The starting design is a 125-residue nanobody (VHH) modelled against a Peptidase S74 domain-containing protein from Enterococcus rivorum.

Target sequence: MNIEYGIFDAKGFTKHPTIGFDKEYIALEDLLNVDHLSITLDDILRDIKLVEDKHSLIQKIGSERSLAEITENQVTIYDLFEDMVDEEDVYPLVILSLEQFKTIVLNWKQKREELIKLIDND

Starting nanobody: QVQLVESGGGSVQAGGSLRLSCAASGQISAYLNRGWFRQAPGKEREGVAALSYSGRSTYYADSVKGRFTVSLDNAKNTVYLQMNSLKPEDTALYYCAAGLGLLWLLLLEAAYKYWGQGTQVTVSA

Predicted complex (target, then binder):
């Protein structure tokens, strides 16, 4: 898994942090570019904590197209459009350990905060 | 296969309004994100406005924020671009686009697979 942090910087558009992944992890990329979503990284971390603390067996959180199912044993991120689009356009299933997913989200949260400071100081 | 048909272009004086329509048809068209692009003579095509397939997320180029509004009529599978306070600089051929690209790419052409033929908007001083 290769992770790439960046800044969306196109003339005439508001800048924001971005996270990129290899093609097999596009559902995770769709989920974690939160500047375009109604959810936040803290919402995801809250759901992780509810599962870790055994307040919930499962938590579900997603973008418009990608849904993460968070359990103590694993996190599965899948395409809500699986039955609606051509096979070549379906997002591959992503399976991570809970600890892997938590680490990705925490590292991204920290990097996103650093990139916002760079954008604001530019 | 998806088909997009733009309509509503025309000529107006500066300060006027126009409403562009983009009707989509074909298999899977209800699941596609939509975008509006424009191309003035001698310039590269640029993103203007976009919305997610559900219409819940909308995006605008800085040059049109507060003047243009994109919306979705689910029943007609039609996206609209309401253009208010038009300026001569808004003169261009306007294209509707549809695709499965990621939401953070919706103002870029790379997010879109299907394109309309364009409708001309001309704004005179």
């Amino acid at each position: 898994m290769n992770i790439e942090y960046g800044i969306f910087d196109a003339k005439g558009f508001t800048k924001h942090p971005t996270i990129g992944f290899d093609k097999e992890y596009i559902a995770l990329e769709d989920l974690l570019n939160v500047d375009h979503l109604s959810i936040t990284l803290d919402d995801i971390l809250r759901d992780i904590k509810l599962v870790e603390d055994k307040h919930s067996l499962i938590q579900k959180i997603g973008s418009e197209r990608s849904l993460a199912e968070i359990t103590e044993n694993q996190v599965t991120i899948y395409d809500l459009f699986e039955d609606m689009v051509d096979e070549e356009d379906v997002y591959p299933l992503v399976i991570l350990s809970l600890e892997q997913f938590k680490t990705i989200v925490l590292n991204w949260k920290q990097k996103r905060e650093e990139l916002i400071k760079l954008i604001d100081n530019d | 296969q998806v088909q997009l048909v733009e309509s509503g272009g025309g000529s107006v004086q500066a300060g006027g309004s126009l409403r562009l329509s983009c009707a989509a048809s074909g298999q899977i068209s209800a699941y596609l994100n939509r975008g509006w692009f424009r191309q003035a003579p001698g310039k590269e095509r640029e993103g203007v406005a976009a919305l997610s397939y559900s219409g819940r997320s909308t995006y605008y180029a800085d040059s049109v924020k507060g003047r243009f509004t994109v919306s979705l009529d689910n029943a007609k599978n039609t996206v609209y671009l309401q253009m208010n306070s038009l300026k001569p600089e808004d003169t261009a051929l306007y294209y509707c686009a549809a695709g499965l690209g990621l939401l953070w790419l919706l103002l870029l052409e790379a997010a879109y697979k299907y394109w309309g033929q364009g409708t001309q908007v001309t704004v005179s001083a």

Every structure and binding effect described here is computed, not measured. Residues are numbered sequentially along each chain, without an antibody numbering scheme.

The binder's CDR2 loop gathers around target Glu64, which hydrogen-bonds with Ser52, Ser54 and Ser57. In CDR3, Leu102 lies against target Ile26, Glu29 and Asp30, while Trp104, Leu107 and Leu108 cover a surface that includes target Phe8 and Phe13. Tyr31 of CDR1 meets target Phe81 and Met84, and framework residues reach the target loop from Gly12 to Thr14. Each step alters the template, meaning the best design so far.

## Step 1: Tyr59Glu

Could Tyr59Glu cost the binder some of its grip on the target?

Result: No, the predicted grip stays about as before. Tyr59 in CDR2 rests on target His36 and hydrogen-bonds to its backbone. Glutamate also touches and hydrogen-bonds to His36, while binder Ser57 picks up a bond to that backbone, so the aromatic ring seems dispensable. The substitution is not kept.

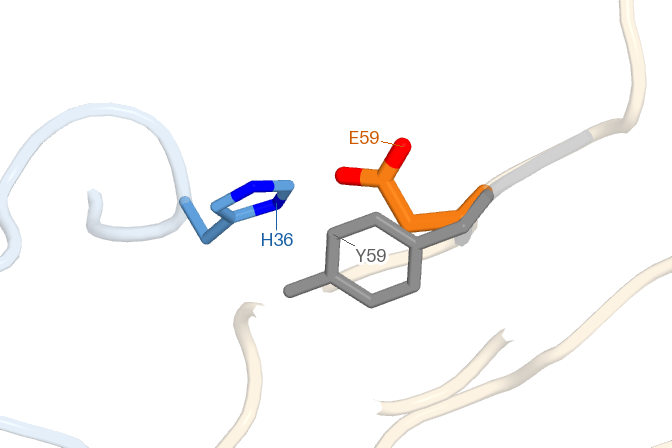
Tyr59Glu beside target His36, with the old side chain in gray, the new one in orange and the target in blue. Dashes in these pictures mark polar contacts in a single prediction; the discussion ignores those that don't recur across predictions.

## Step 2: Ser54Tyr + Leu102Gly

What happens to binding in the Ser54Tyr + Leu102Gly variant?

Result: It is predicted to fall sharply. In the template, Ser54 bonds to target Glu64 and Leu102 covers target Ile26, Glu29 and Asp30. The variant cannot be placed reliably, so its contacts are unknown. Tyrosine may crowd Glu64, and glycine removes a packing side chain, but either substitution could be responsible.

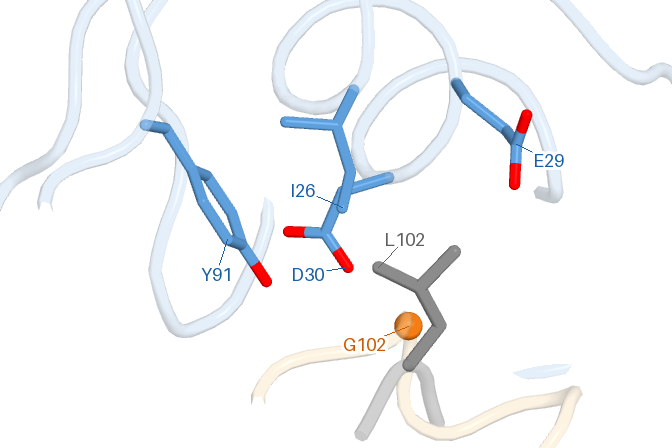
Leu102Gly with target Ile26, Glu29, Asp30 and Tyr91.

## Step 3: Ser52Thr

If Ser52Thr were made, would you call the result a stronger or weaker binder?

Result: Much weaker, by prediction. Binder Ser52 hydrogen-bonds to target Glu64, and the variant has no dependable bound arrangement. Threonine keeps the hydroxyl but adds a methyl group, which may fit poorly in this closely gathered loop.

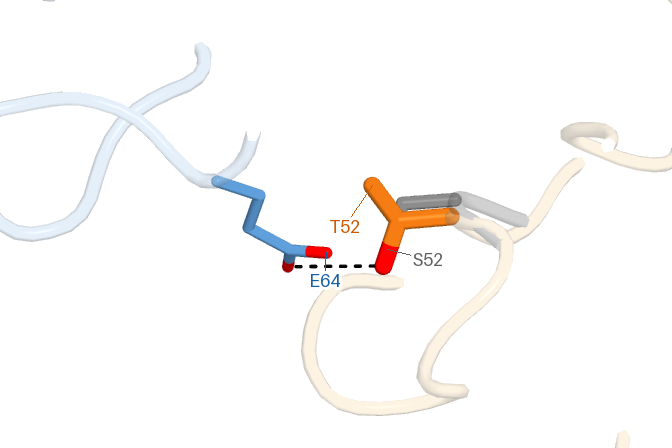
Ser52Thr next to target Glu64.

## Step 4: Ser57Asn + Leu102Tyr

How would you characterise the impact of Ser57Asn + Leu102Tyr on the bound state?

Result: The modelled bound state is destabilised. Asn57 retains the hydrogen bond to target Glu64, and Tyr102 lies on the same helical residues as leucine. The contacts therefore neither explain the loss nor show which substitution causes it.

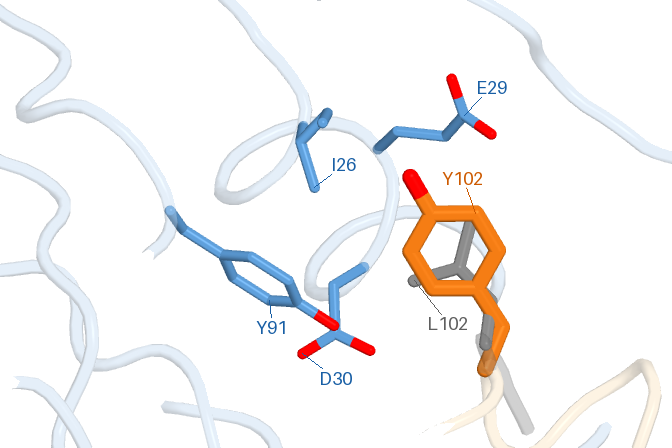
Leu102Tyr with target Ile26, Glu29, Asp30 and Tyr91.

## Step 5: Ser52Asn

Should you expect Ser52Asn to leave binding intact, or change it?

Result: Expect a change, much for the worse. Serine's bond to target Glu64 is again at stake, and no trustworthy pose emerges. Asparagine, like threonine, can donate a hydrogen bond but is larger than serine, suggesting that size and geometry matter here.

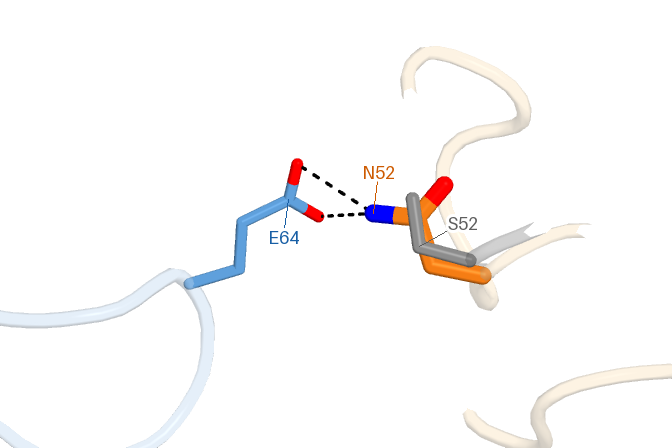
Ser52Asn next to target Glu64.

## Step 6: Ile28Phe

Could Ile28Phe loosen the binder's grip?

Result: No, the computed grip is about the same. Ile28 in CDR1 only grazes target Met84 and Val85, whereas phenylalanine settles against them. The added hydrophobic contact brings no clear benefit, and the template keeps isoleucine.

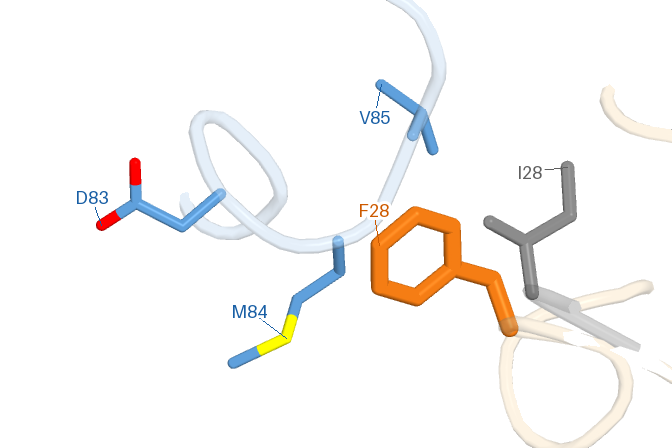
Ile28Phe near target Asp83, Met84 and Val85.

## Step 7: Ile28Val + Trp104Thr

What happens to binding with Ile28Val + Trp104Thr?

Result: Predicted binding drops steeply. Val28 skims target Met84 and Val85 much as isoleucine does. Trp104 spans target Phe8, Thr18, Asn33 and His36, but the small threonine reaches only Asn33 and His36. Losing the large ring is the likelier cause, although neither substitution is tested alone.

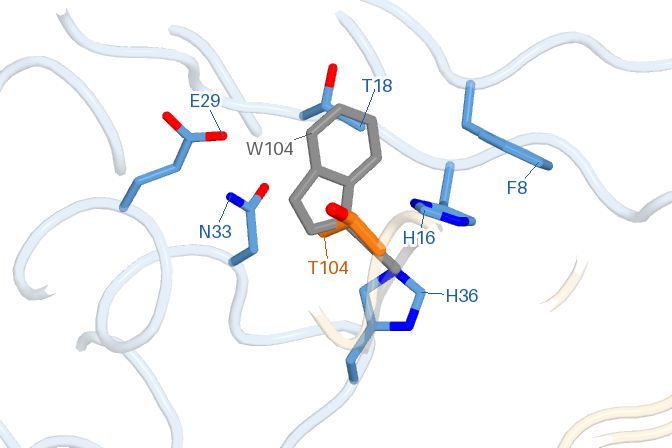
Trp104Thr among target Phe8, His16, Thr18, Glu29, Asn33 and His36.

## Step 8: Trp104Tyr

Would Trp104Tyr make a stronger or weaker binder?

Result: Stronger, according to the prediction. Tyrosine gives up tryptophan's contact with target Phe8 but keeps Thr18, Asn33 and His36, and it now both touches and hydrogen-bonds to target Glu29. A ring tipped with a hydroxyl plausibly suits this partly polar surface. Trp104Tyr enters the template.

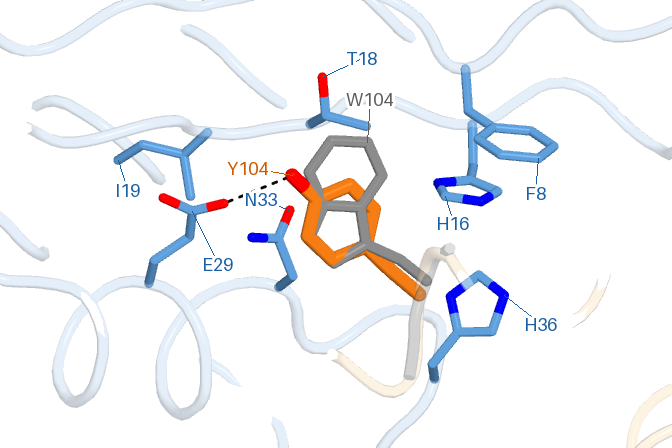
Trp104Tyr among target Phe8, His16, Thr18, Ile19, Glu29, Asn33 and His36.

## Step 9: Ser57Thr + Tyr59Leu

How does Ser57Thr + Tyr59Leu affect the bound state?

Result: The computed bound state is greatly stabilised. Thr57 preserves serine's bond to target Glu64. Leu59 still leans on target His36 but lacks tyrosine's bond to its backbone, and binder Tyr104 loses touch with His36. These contacts do not account for so large a gain, and this step cannot separate the substitutions. Both are carried forward.

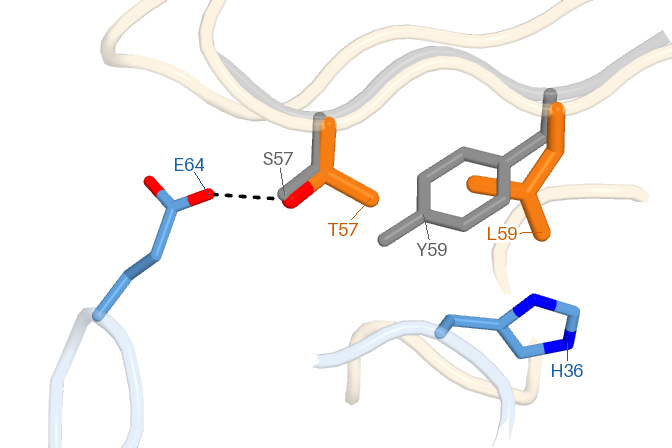
Ser57Thr + Tyr59Leu with target His36 and Glu64.

## Step 10: Leu103Pro

Should you expect Leu103Pro to preserve binding, or alter it?

Result: It alters predicted binding for the worse. Leu103 in CDR3 lies against target Glu64, while proline leaves it and only brushes target Asp30 and His36. Binder Thr57 and Tyr104 gain contacts with His36, apparently too little to offset the lost packing or proline's constraint on the backbone. Leucine stays.

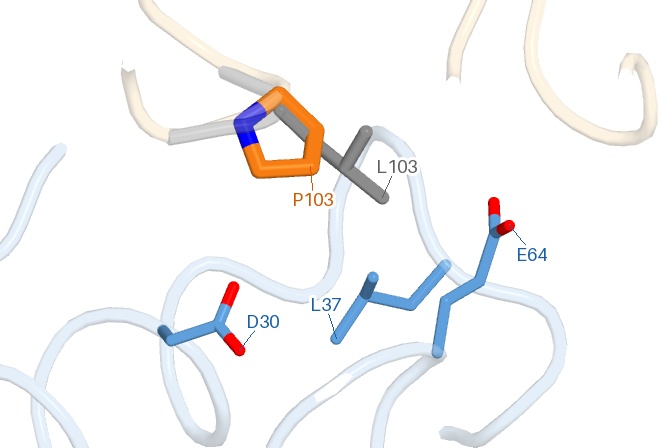
Leu103Pro near target Asp30, Leu37 and Glu64.

## Step 11: Ser52Thr

Could Ser52Thr cost the binder some grip on the target in the current template?

Result: Yes, the modelled grip loosens. Unlike in step 3, a bound pose is available, in which threonine keeps serine's hydrogen bond to target Glu64 and also presses against that residue. Binder Leu103 gains contact with target His36. No lost contact explains the decline, though it fits the idea that position 52 has little spare room.

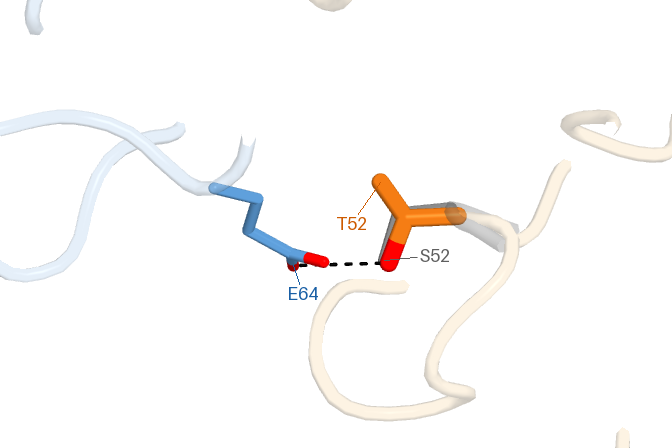
Ser52Thr beside target Glu64.

## Step 12: Thr57Glu + Leu102Pro

What happens to binding in the Thr57Glu + Leu102Pro variant?

Result: It is expected to go down a long way. With no credible pose, the reasons can only be inferred. Glutamate replaces a hydrogen-bond donor to target Glu64 with a like charge, while proline may distort CDR3 where leucine covers target Ile26, Glu29 and Asp30. Either or both could do the damage.

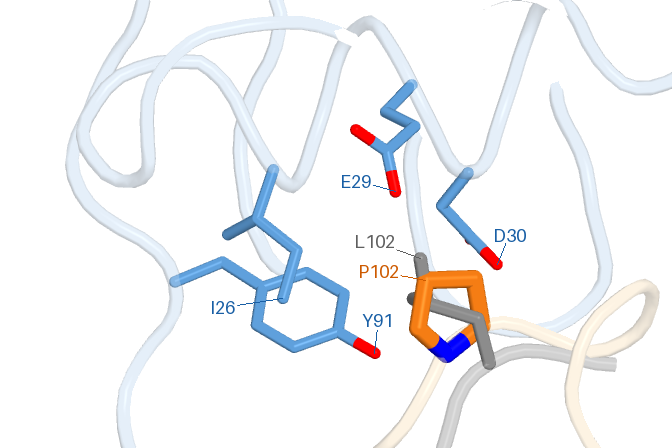
Leu102Pro with target Ile26, Glu29, Asp30 and Tyr91.

## Step 13: Leu108Ala

If Leu108Ala were made, would the binder be stronger or weaker?

Result: Weaker, as modelled. Leu108 rests on target Phe8, whereas alanine makes no consistent contact with the target. Its methyl group is probably too short to cover the hydrophobic ring.

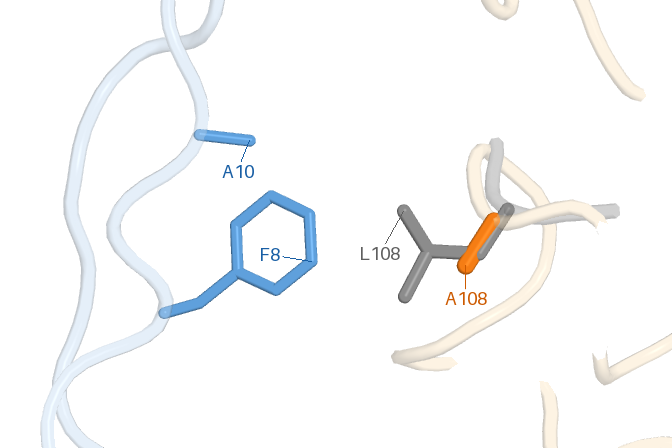
Leu108Ala near target Phe8 and Ala10.

## Step 14: Tyr104His

How would you describe the effect of Tyr104His on the bound state?

Result: The bound state is predicted to be less stable. In this template, Tyr104 touches target His16, Thr18, Glu29 and Asn33 and hydrogen-bonds to Glu29. Histidine retains only Asn33. Being aromatic and polar seems insufficient without the reach of a larger side chain.

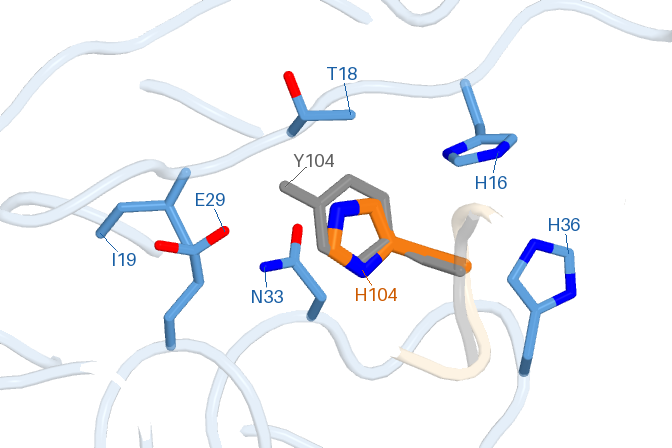
Tyr104His among target His16, Thr18, Ile19, Glu29, Asn33 and His36.

## Step 15: Leu107Pro

Should you expect Leu107Pro to leave binding intact, or change it?

Result: It changes computed binding for the better. Leucine touches target Phe13, while proline lies against both Phe13 and Phe8, and binder Tyr104 also gains contact with Phe8. Proline's ring often packs well on aromatic faces, and its rigidity may steady this part of CDR3. Leu107Pro joins the template.

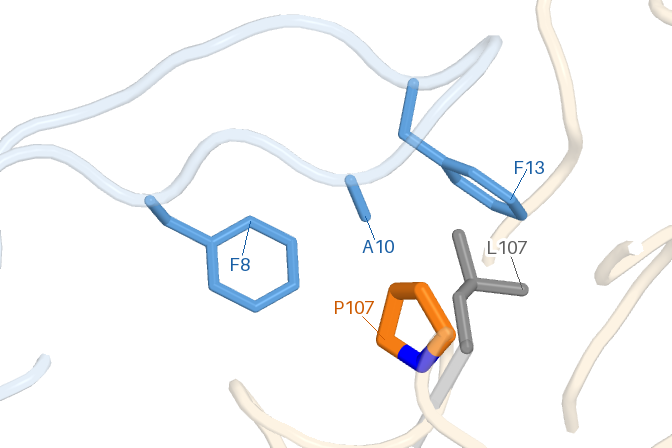
Leu107Pro with target Phe8, Ala10 and Phe13.

## Step 16: Pro107Phe

Could Pro107Phe cost the binder some of its grip?

Result: Yes, the predicted grip slackens. Phenylalanine still meets target Phe8 and Phe13, but binder Tyr104 loses target Phe8 and binder Thr57 loses target His36. A new bond from binder Asp62 to the backbone of target Thr14 does not rescue it. Proline's advantage may thus lie in its compactness or the loop shape it supports.

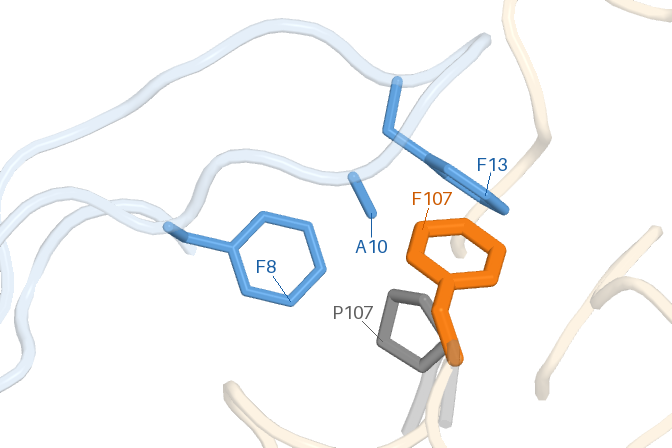
Pro107Phe with target Phe8, Ala10 and Phe13.

## Step 17: Thr57Ser

What happens to binding with Thr57Ser?

Result: It is predicted to stay roughly put. Both residues hydrogen-bond to target Glu64, and serine trades threonine's packing on target His36 for a bond to its backbone. This reversal suggests that Tyr59Leu supplies most of the gain in step 9, although the template has since changed. Threonine is retained.

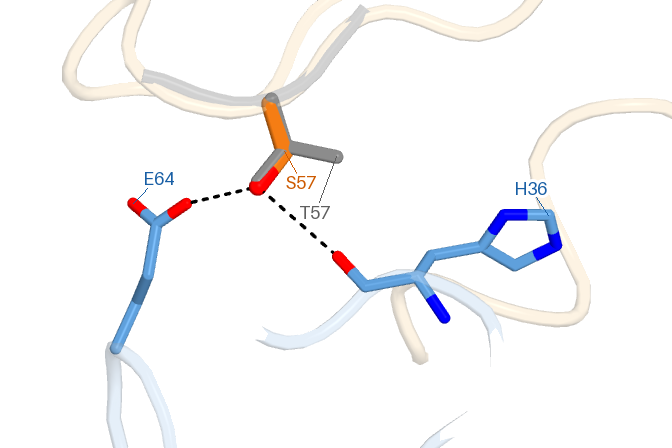
Thr57Ser with target His36 and Glu64.

## The final design

The best design carries Ser57Thr + Tyr59Leu + Trp104Tyr + Leu107Pro. It is predicted to bind far better than the starting nanobody, and its interface is modelled with confidence.

Final sequence: QVQLVESGGGSVQAGGSLRLSCAASGQISAYLNRGWFRQAPGKEREGVAALSYSGRTTLYADSVKGRFTVSLDNAKNTVYLQMNSLKPEDTALYYCAAGLGLLYLLPLEAAYKYWGQGTQVTVSA

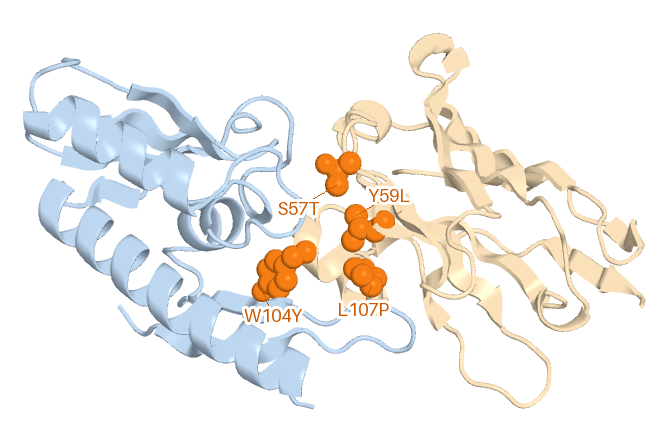
The whole final complex, with the target in pale blue, the binder in pale orange and the side chains that differ from the start as orange spheres.

## What this target wants

The predictions favor small hydroxyl side chains around target Glu64: serine at binder position 52, and serine or threonine at 57. Ser54 belongs to the same network, though it is never varied alone. Beside target His36, leucine appears preferable at binder position 59, even at the cost of a hydrogen bond.

In CDR3, they favor tyrosine at 104, long enough to span its site and bond to target Glu29, with compact proline at 107 against target Phe8 and Phe13 and leucine at 108 on Phe8. Leucine is also worth keeping at 103 and probably at 102, where every replacement fares worse but always comes with another substitution.

The changes to avoid, as modelled, are enlarging Ser52, shortening Tyr104 or Leu108, and putting phenylalanine in place of Pro107. A negative charge beside target Glu64 is also suspect. Proline depends on its position, helping at 107 and hurting at 103, and extra contact alone, as with phenylalanine at 28, need not improve predicted binding.